# Designing a nanobody against a YlxR domain-containing protein

The target is a YlxR domain-containing protein, and the binder is a nanobody.

Target sequence: MSGRTRARACPERTCVGCRERAVKADLLRIVAIKDACVPDPRGTLPGRGAYVHPSPVCLDQAVRRRAFTRALRAPGALDTKALRQHVERTMVAEQATR

Starting nanobody: QVQLVESGGGLVQPGGSLRLSCAASGFTFSYAFMNWYRQVPGQGLEWVTSISTFDITVYADSVKGRFTVSRDNPKSTVSLQMNSLKPEDTGVYYCMANRFTRYGSIHWGQGTQVTVSS

Structure prediction before any mutation:
């Protein structure tokens, strides 16, 4: 009874780092452009996306497991330096007093 | 268990320099953002600077150009080089680690006293 009348939940995706489901709004969308992972915080870039918690732990897990390459169906290794910088700048700005 | 131990505080004349250090243990240091805060007499706790795991730094306006934060991940330490010190910099300086984990993330040291006085 509850399943038939329950309103649909917010969209969910699986974090490719920790492999847990989360509300899509809590995750950062990533696309592959050329040989790099590019952050897509607005969700507007075309192509296949992968989702990850914007945290150092989940990024490291995803990199170590080559999860972005697999999820984005990239033909080779993807550079994650710009992605890491984006996440860490955002986190530092949120932690620090503005 | 998590431990942060600050050192390097002391008494210095205006215009002088000090280098603070914070030794960390009990967690994966390379995954933590490290921070310096200070308790200035007559004011609340004031954020001073932060350094990310990828060495991205940010500073309070009051210390820009005079203070430099750095980290040494193999040694699990964060340091604060304080130059051109002013009496207004007097206070207790605290190291803080933010691990950004879902299970608990913020840890504080016990503080080290910095006194800038003639």
């Amino acid at each position: 009874m509850s399943g038939r009348t329950r309103a649909r939940a917010c969209p969910e995706r699986t974090c490719v780092g920790c492999r847990e489901r989360a509300v899509k709004a809590d995750l950062l969308r990533i696309v592959a452009i050329k040989d790099a992972c590019v952050p897509d915080p607005r969700g507007t870039l075309p192509g296949r996306g992968a989702y990850v918690h914007p945290s150092p732990v989940c990024l490291d897990q995803a990199v170590r497991r080559r999860a972005f390459t697999r999820a984005l169906r990239a033909p080779g290794a993807l550079d994650t330096k710009a992605l890491r910088q984006h996440v860490e700048r955002t986190m530092v700005a949120e932690q620090a007093t503005r | 268990q998590v431990q942060l131990v600050e050192s390097g505080g002391g008494l210095v004349q205006p215009g002088g320099s000090l280098r603070l250090s914070c030794a960390a243990s009990g967690f994966t240091f390379s995954y933590a953002f490290m921070n310096w805060y200070r308790q200035v007499p007559g004011q609340g706790l004031e954020w001073v600077t932060s350094i990310s795991t990828f060495d991205i730094t940010v500073y309070a306006d009051s210390v820009k150009g005079r203070f430099t934060v750095s980290r040494d991940n193999p040694k699990s330490t964060v340091s604060l080089q304080m130059n051109s010190l002013k009496p207004e910099d007097t206070g207790v300086y605290y190291c803080m680690a933010n691990r950004f984990t879902r299970y608990g993330s913020i840890h504080w040291g016990q503080g080290t006293q910095v006194t800038v006085s003639s």

Both chains are numbered sequentially, without an antibody numbering scheme. The structures and binding effects described here are all computed, not measured, and could be wrong.

## Positions 33, 54 and 106

The first step made three edits together: Phe33→Leu in CDR1, Phe54→Glu in CDR2 and Ile106→Asp in CDR3. Predicted affinity was higher, by a clear but not large margin, and all three were carried into the baseline.

In the starting design, the binder's Phe33 packed against the target's Pro56, Glu88, Met91 and Val92. Leu33 made a smaller set of contacts, with Met91 and Gln95. At position 54, Phe had packed on the target's Lys81 and Gln85, and its backbone had hydrogen-bonded to Glu88. Glu54 lay against Arg84 and Glu88 instead, one of opposite charge and one of like charge. Residue 106 had no steady target contact before or after. Elsewhere, the binder's Tyr37 gained a hydrogen bond to Gln95, while Ile56 lost its packing on Gln85. The attraction between Glu54 and Arg84 may have helped, but the three edits were not separated, so none can take the credit.

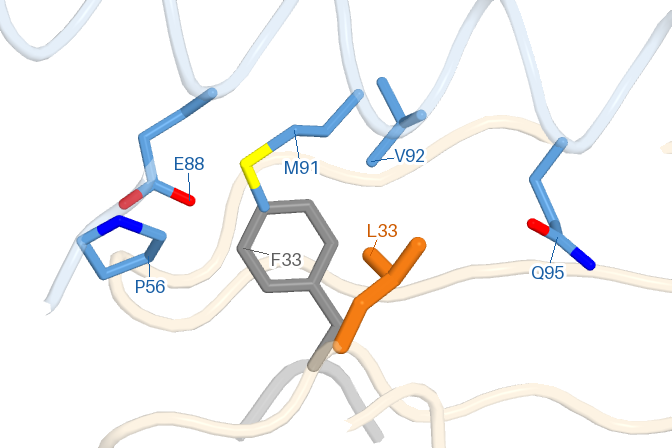
Phe33→Leu, with the old side chain in gray, the new one in orange and the target's Pro56, Glu88, Met91, Val92 and Gln95 in blue. Only one of the repeated predictions is pictured each time, with dashes for its possible hydrogen bonds; the text follows the consensus of the predictions, so the two can differ.

## The middle of CDR2: positions 51 and 52

The next step was Ile51→Phe. It was predicted to weaken binding severely, and the baseline kept Ile51.

Ile51 sat at the edge of the contact area, with only a light touch on the target's Val92. The Phe51 variant gave no reliable placement on the target, so its contacts cannot be read. Since both side chains are hydrophobic, the added bulk of the aromatic ring is the likelier problem.

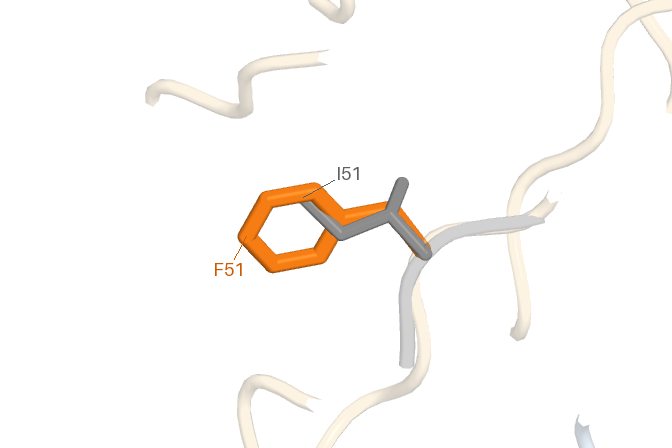
Ile51→Phe, with the variant laid onto the earlier design's pose and no target residue close enough to be drawn.

One position along, Ser52→Glu was tried. The predicted effect was strongly negative, so Ser52 stayed.

Ser52 had both packed against the target's Glu88 and hydrogen-bonded to it. Glu52 would bring a second negative charge to that spot, and repulsion is a reasonable inference. The model did not settle on a dependable arrangement of the two proteins, so the clash was not seen directly.

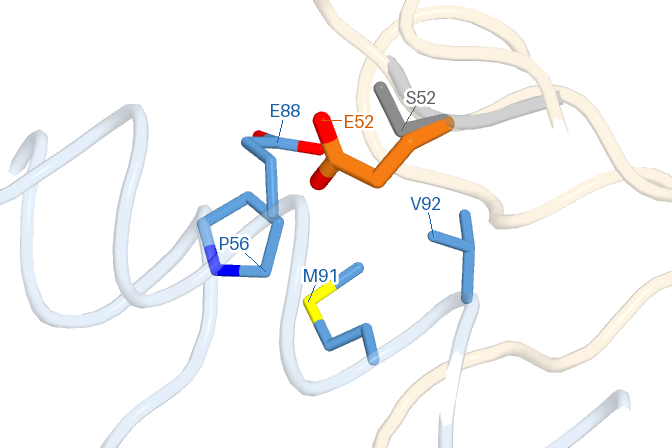
Ser52→Glu, with the variant laid onto the earlier design's pose beside the target's Pro56, Glu88, Met91 and Val92.

The same residue was then changed differently, Ser52→Tyr. This too was expected to reduce affinity by a large amount, and the baseline was unchanged.

Tyr carries a hydroxyl, as Ser does, and adds no charge, so repulsion cannot be the explanation here. Its much larger side chain probably had too little room where Ser52 had rested on Glu88. Again, the complex was not modelled well enough to show what replaced the old contacts.

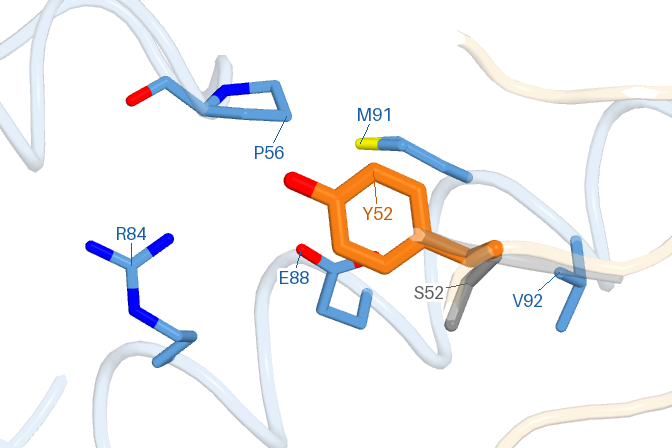
Ser52→Tyr, with the variant laid onto the earlier design's pose beside the target's Pro56, Arg84, Glu88, Met91 and Val92.

## The CDR2 tip and CDR1: positions 54, 53 and 31

Glu54→Asp came next. Predicted binding was reduced, plainly though not drastically, and Glu54 remained in the baseline.

Glu54 had been resting on the target's Arg84 and Glu88. Asp has the same negative charge, so charge type alone does not account for the drop. What differs is length: Asp is shorter, and may not have reached as well across to the target. Without a trustworthy pose for the variant, which contact suffered is unknown.

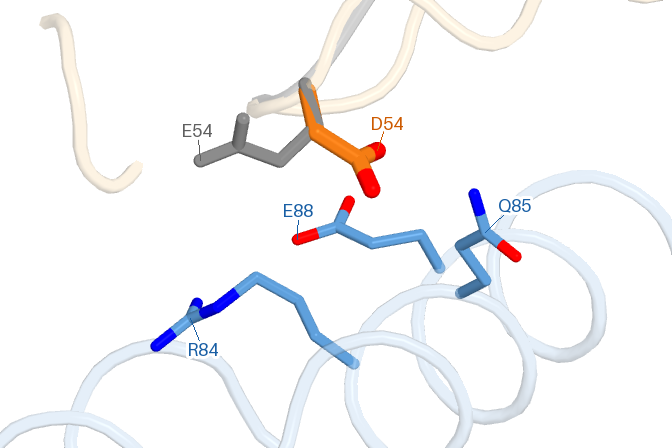
Glu54→Asp, with the variant laid onto the earlier design's pose beside the target's Arg84, Gln85 and Glu88.

In CDR1, the edit was Tyr31→Thr. Predicted affinity was far lower, and Tyr31 was kept.

Tyr31 packed on the target's Val57 and Asp60 and hydrogen-bonded to Asp60. Thr still has a hydroxyl, but it is much smaller and has no aromatic ring. The loss of that broad surface is the likely cause, though the variant's own contacts could not be established.

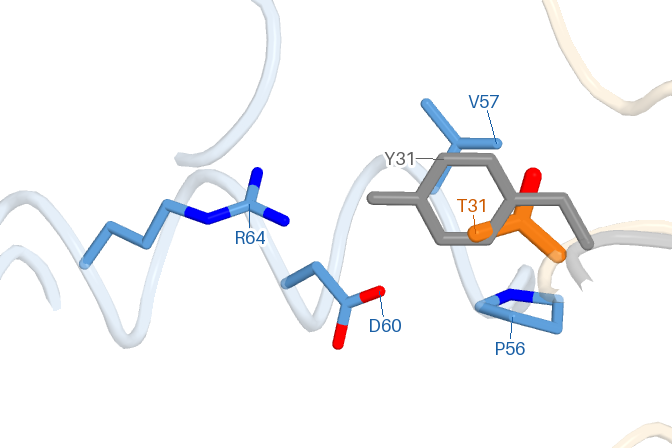
Tyr31→Thr, shown with the target's Pro56, Val57, Asp60 and Arg64.

A combined step followed: Tyr31→Arg, Thr53→Asp and Glu54→Arg. Together they were predicted to weaken binding greatly, and none was carried forward.

Thr53 had packed on the target's Pro56 and hydrogen-bonded to Glu88 through both its backbone and its side chain. Tyr31 and Glu54 still held the contacts described above. The new charges point to mixed effects: Arg31 would be opposite in charge to Asp60, but Asp53 would face the like-charged Glu88, and Arg54 the like-charged Arg84. The model gave no clear interface for the triple variant, and the blame cannot be divided among the edits.

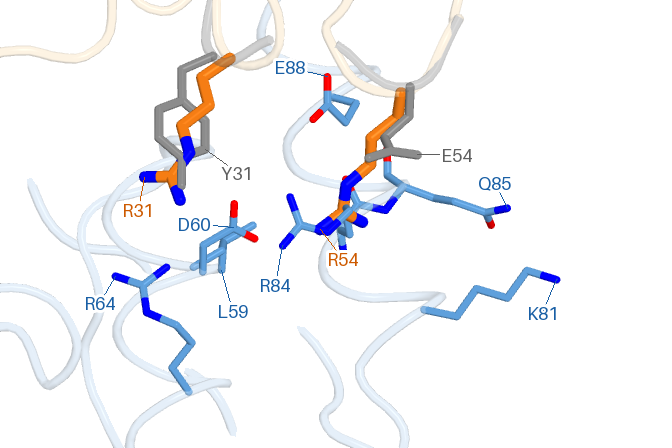
Tyr31→Arg and Glu54→Arg, with the variant laid onto the earlier design's pose beside the target's Leu59, Asp60, Arg64, Lys81, Arg84, Gln85 and Glu88.

## The start of CDR3 and its neighbors: positions 98, 50 and 56

Attention moved to CDR3 with Asn98→Ser. It was expected to enhance affinity by a large margin, and Ser98 joined the baseline.

The residue itself explains little, since Asn98 and Ser98 both touched the target's Gln95 only lightly. The changes were in its surroundings. The binder's Arg99 gained packing on Met91 and a salt bridge with Glu94, and Leu33 added packing on Val92. Phe100 gave up its contacts with Pro56 and Met91. The smaller Ser may have let the loop settle differently, trading Phe100's packing for a pairing of opposite charges.

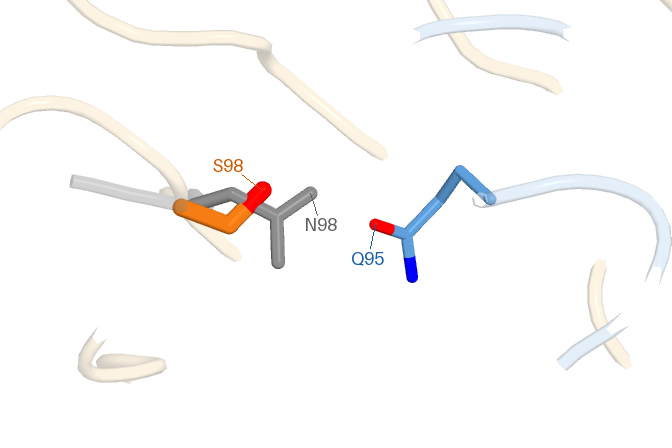
Asn98→Ser, shown with the target's Gln95.

Three edits were then made at once: Ser50→Arg and Ile56→Met in CDR2, and Ser98→Ala in CDR3. Predicted binding was much reduced, and the baseline stayed as it was.

Ser50 had lightly touched the target's Val92 and Gln95, Ile56 had packed on Glu88 and Arg89, and Ser98 had brushed Gln95. Of the three, Ser50→Arg was the most drastic, putting a long, charged side chain in place of a small one. That makes it a suspect, not a proven cause, because the edits were never separated and the variant's pose was too uncertain to interpret.

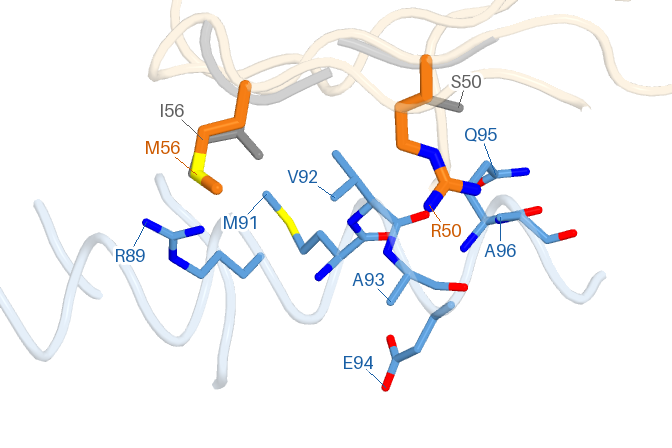
Ser50→Arg and Ile56→Met, with the variant laid onto the earlier design's pose beside the target's Arg89, Met91, Val92, Ala93, Glu94, Gln95 and Ala96.

## Further along CDR3: positions 104, 98 and 103

The step here was Gly104→Arg. The predicted effect was negative, at a moderate size, and Gly104 was retained.

Gly104 had made no steady contact with the target. Arg104 did make some: it hydrogen-bonded to the target's Gln95 and packed on its Arg98. The latter placed two positive charges close together. The binder's Arg99 also lost its salt bridge with Glu94 and its packing on Met91, and Leu33 lost Val92, while Phe100 regained Met91. The new hydrogen bond probably did not make up for the repulsion and the lost salt bridge.

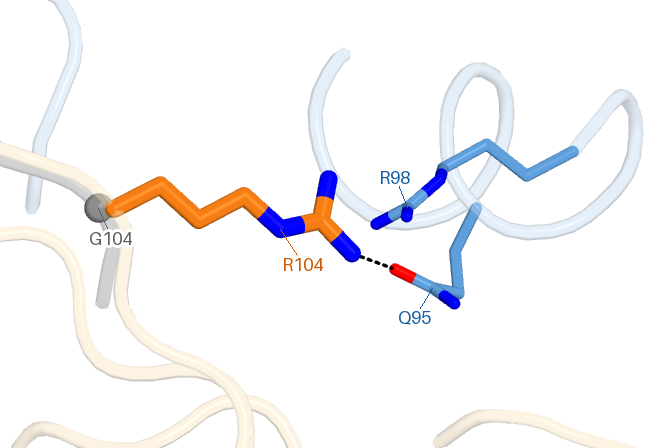
Gly104→Arg, shown with the target's Gln95 and Arg98.

Position 98 was revisited with Ser98→Gly. Predicted affinity was lower, again by a plain margin, so Ser98 held its place.

Gly98 no longer had even the light touch on Gln95. More notably, Arg99 again lost its packing on Met91 and its salt bridge with Glu94, although it also moved away from the like-charged Arg98 of the target. Phe100 gained packing on Val57, and the binder's Arg102 gained a hydrogen bond to His53. The missing salt bridge is the likeliest reason that these gains were not enough.

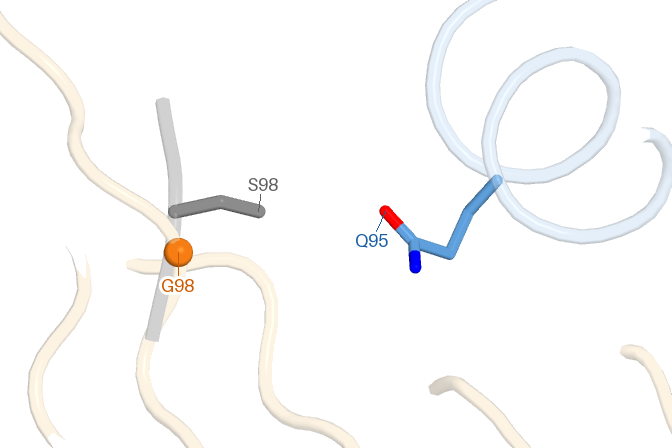
Ser98→Gly, shown with the target's Gln95.

Tyr103→Thr was tested next. Predicted binding was essentially unchanged, and the baseline kept Tyr103.

Tyr103 had only grazed the target's Glu20, and Thr103 made no steady contact at all. The neighboring Arg102 lost its packing on Cys18. With so little contact at position 103 to begin with, a small effect is unsurprising, even for such a large change in side chain.

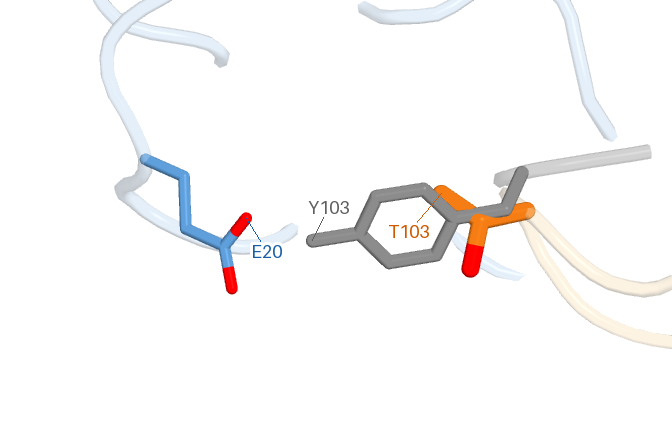
Tyr103→Thr, shown with the target's Glu20.

## Positions 52, 100 and 104

Back in CDR2, the edit was Ser52→Ala. It was predicted to strengthen binding, by a clear but not large margin, and Ala52 entered the baseline.

On paper, this step cost several polar contacts. Ala52 still packed on the target's Glu88 but could not keep Ser's side-chain hydrogen bond. Thr53 lost both of its hydrogen bonds to Glu88, and Glu54 lost its packing on Arg84. In return, Tyr31 gained packing on Pro56, and Ile56 gained packing on Val92. A small, nonpolar side chain seems to suit this spot, with the added packing perhaps outweighing the lost hydrogen bonds.

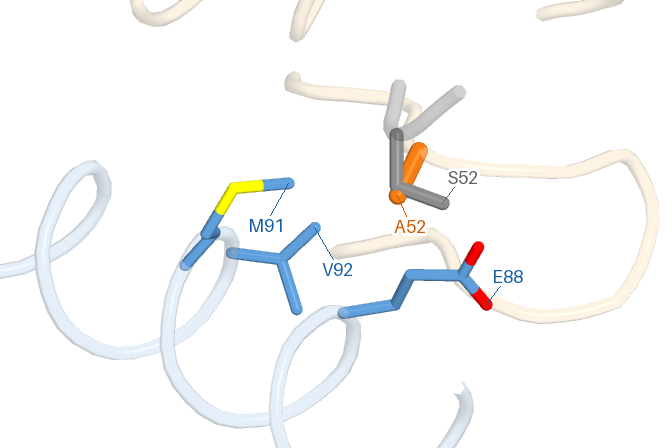
Ser52→Ala, shown with the target's Glu88, Met91 and Val92.

The following step combined Ala52→Ser, Phe100→Tyr and Gly104→Arg. Predicted affinity fell a long way, and all three edits were dropped.

Ser52 recovered its hydrogen bond to Glu88, Thr53 recovered both of its own, and Glu54 packed on Arg84 again. Tyr100 packed on Met91, where Phe100 had only lightly touched Val57. Arg104 merely skimmed Gln95. Against this, Ile56 lost Val92, and Arg99 lost both Met91 and its salt bridge with Glu94. More hydrogen bonds did not mean better predicted binding here, and the lost salt bridge may be part of the reason. The separate effect of Phe100→Tyr remains unknown.

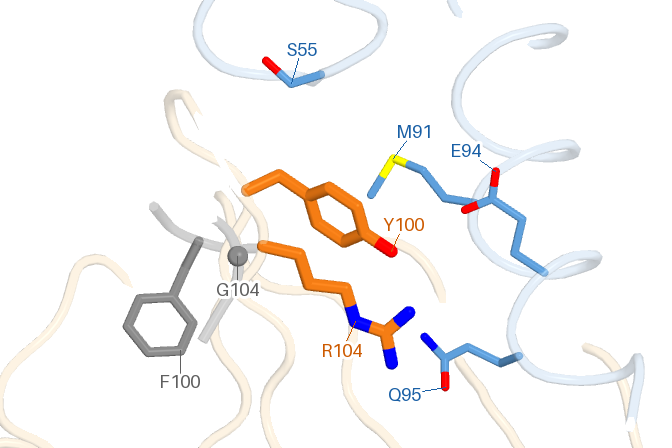
Phe100→Tyr and Gly104→Arg, with the old binder laid onto the new pose beside the target's Ser55, Met91, Glu94 and Gln95.

Gly104→Arg was also tried by itself on the baseline carrying Ala52. It was expected to reduce affinity sharply, and Gly104 stayed.

The contacts resembled those seen before Ala52 was introduced. Arg104 hydrogen-bonded to Gln95 and packed on the like-charged Arg98, and Phe100 gained Met91. Arg99 lost Met91 and the Glu94 salt bridge, and Ser50 lost its packing on Gln95. Repulsion from Arg98, together with the broken salt bridge, again offers a consistent explanation.

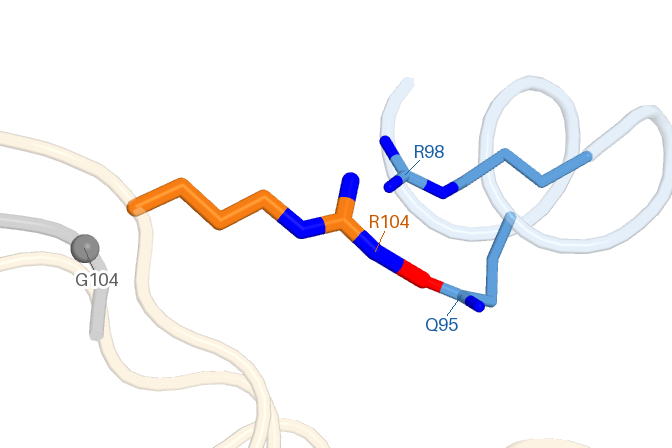
Gly104→Arg, shown with the target's Gln95 and Arg98.

## Position 31 by itself

Tyr31→Arg was now made as a single edit. The predicted effect was strongly negative, and the baseline retained Tyr31.

By this point Tyr31 packed on the target's Pro56, Val57 and Asp60 and hydrogen-bonded to Asp60 and Arg64. Arg could in principle attract Asp60, but it would also bring positive charge near Arg64, and it lacks the aromatic ring. That loss of aromatic surface would fit the poor result with Thr as well. The variant's interface was not resolved clearly enough to check.

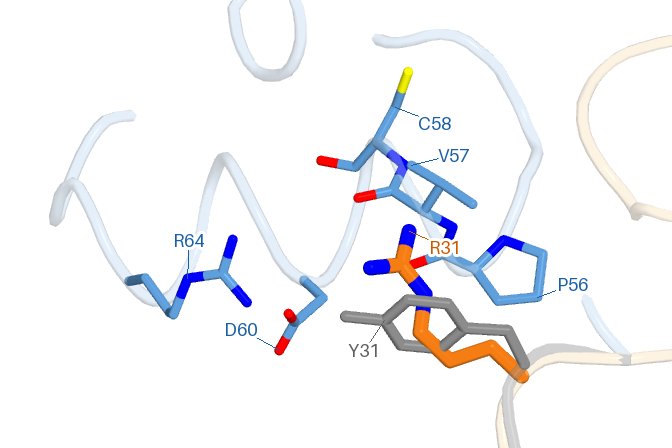
Tyr31→Arg, with the variant laid onto the earlier design's pose beside the target's Pro56, Val57, Cys58, Asp60 and Arg64.

## The best design

The best design carried Phe33→Leu, Ser52→Ala, Phe54→Glu, Asn98→Ser and Ile106→Asp. Its predicted affinity was far higher than that of the starting nanobody, and its interface was modelled with confidence.

Best nanobody: QVQLVESGGGLVQPGGSLRLSCAASGFTFSYALMNWYRQVPGQGLEWVTSIATEDITVYADSVKGRFTVSRDNPKSTVSLQMNSLKPEDTGVYYCMASRFTRYGSDHWGQGTQVTVSS

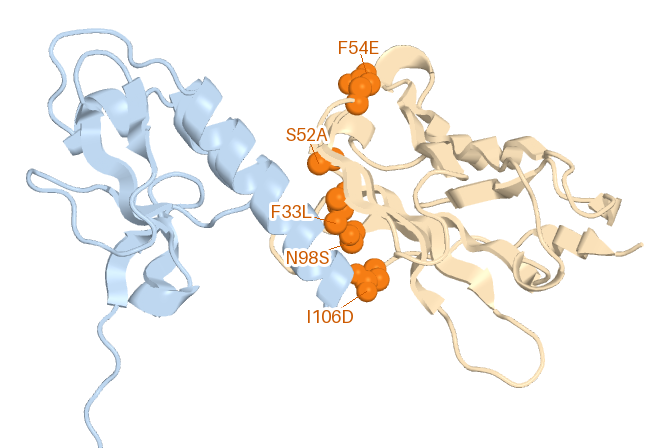
The whole complex of the best design, with the target in pale blue, the binder in pale orange and the side chains that differ from the start as orange spheres.

## What this target wants from a binder

The predictions favor an aromatic Tyr at position 31, set against the target's Pro56, Val57 and Asp60. Neither Thr nor Arg was an adequate substitute. Position 52, beside Glu88, calls for something small: Ala was preferred to Ser, while the bulk of Tyr and the negative charge of Glu were both strongly disfavored. Ile51 is also best left alone, as Phe was poorly tolerated.

In CDR3, Ser98 was favored over both Asn and Gly. The better designs kept Arg99 paired with the target's Glu94, although Arg99 itself was never edited. Gly104 should stay free of a positive side chain, since Arg did badly there in every step that included it, twice as a lone edit. Position 103 looks tolerant, at least of Thr.

Other lessons are less certain. Leu33, Glu54 and Asp106 arrived together, so their separate contributions are unknown, though Glu54 was later preferred to Asp. In the best design, Asp106 formed a salt bridge with the target's Arg98, which suits the charge there. Ile56 packed along Gln85, Glu88, Arg89 and Val92, and Arg102 paired with Glu20, but neither was tested alone.

Overall, the predictions favor aromatic and hydrophobic packing alongside well-matched charges. They advise against extra negative charge near Glu88, extra positive charge near Arg98, and large side chains in the middle of CDR2.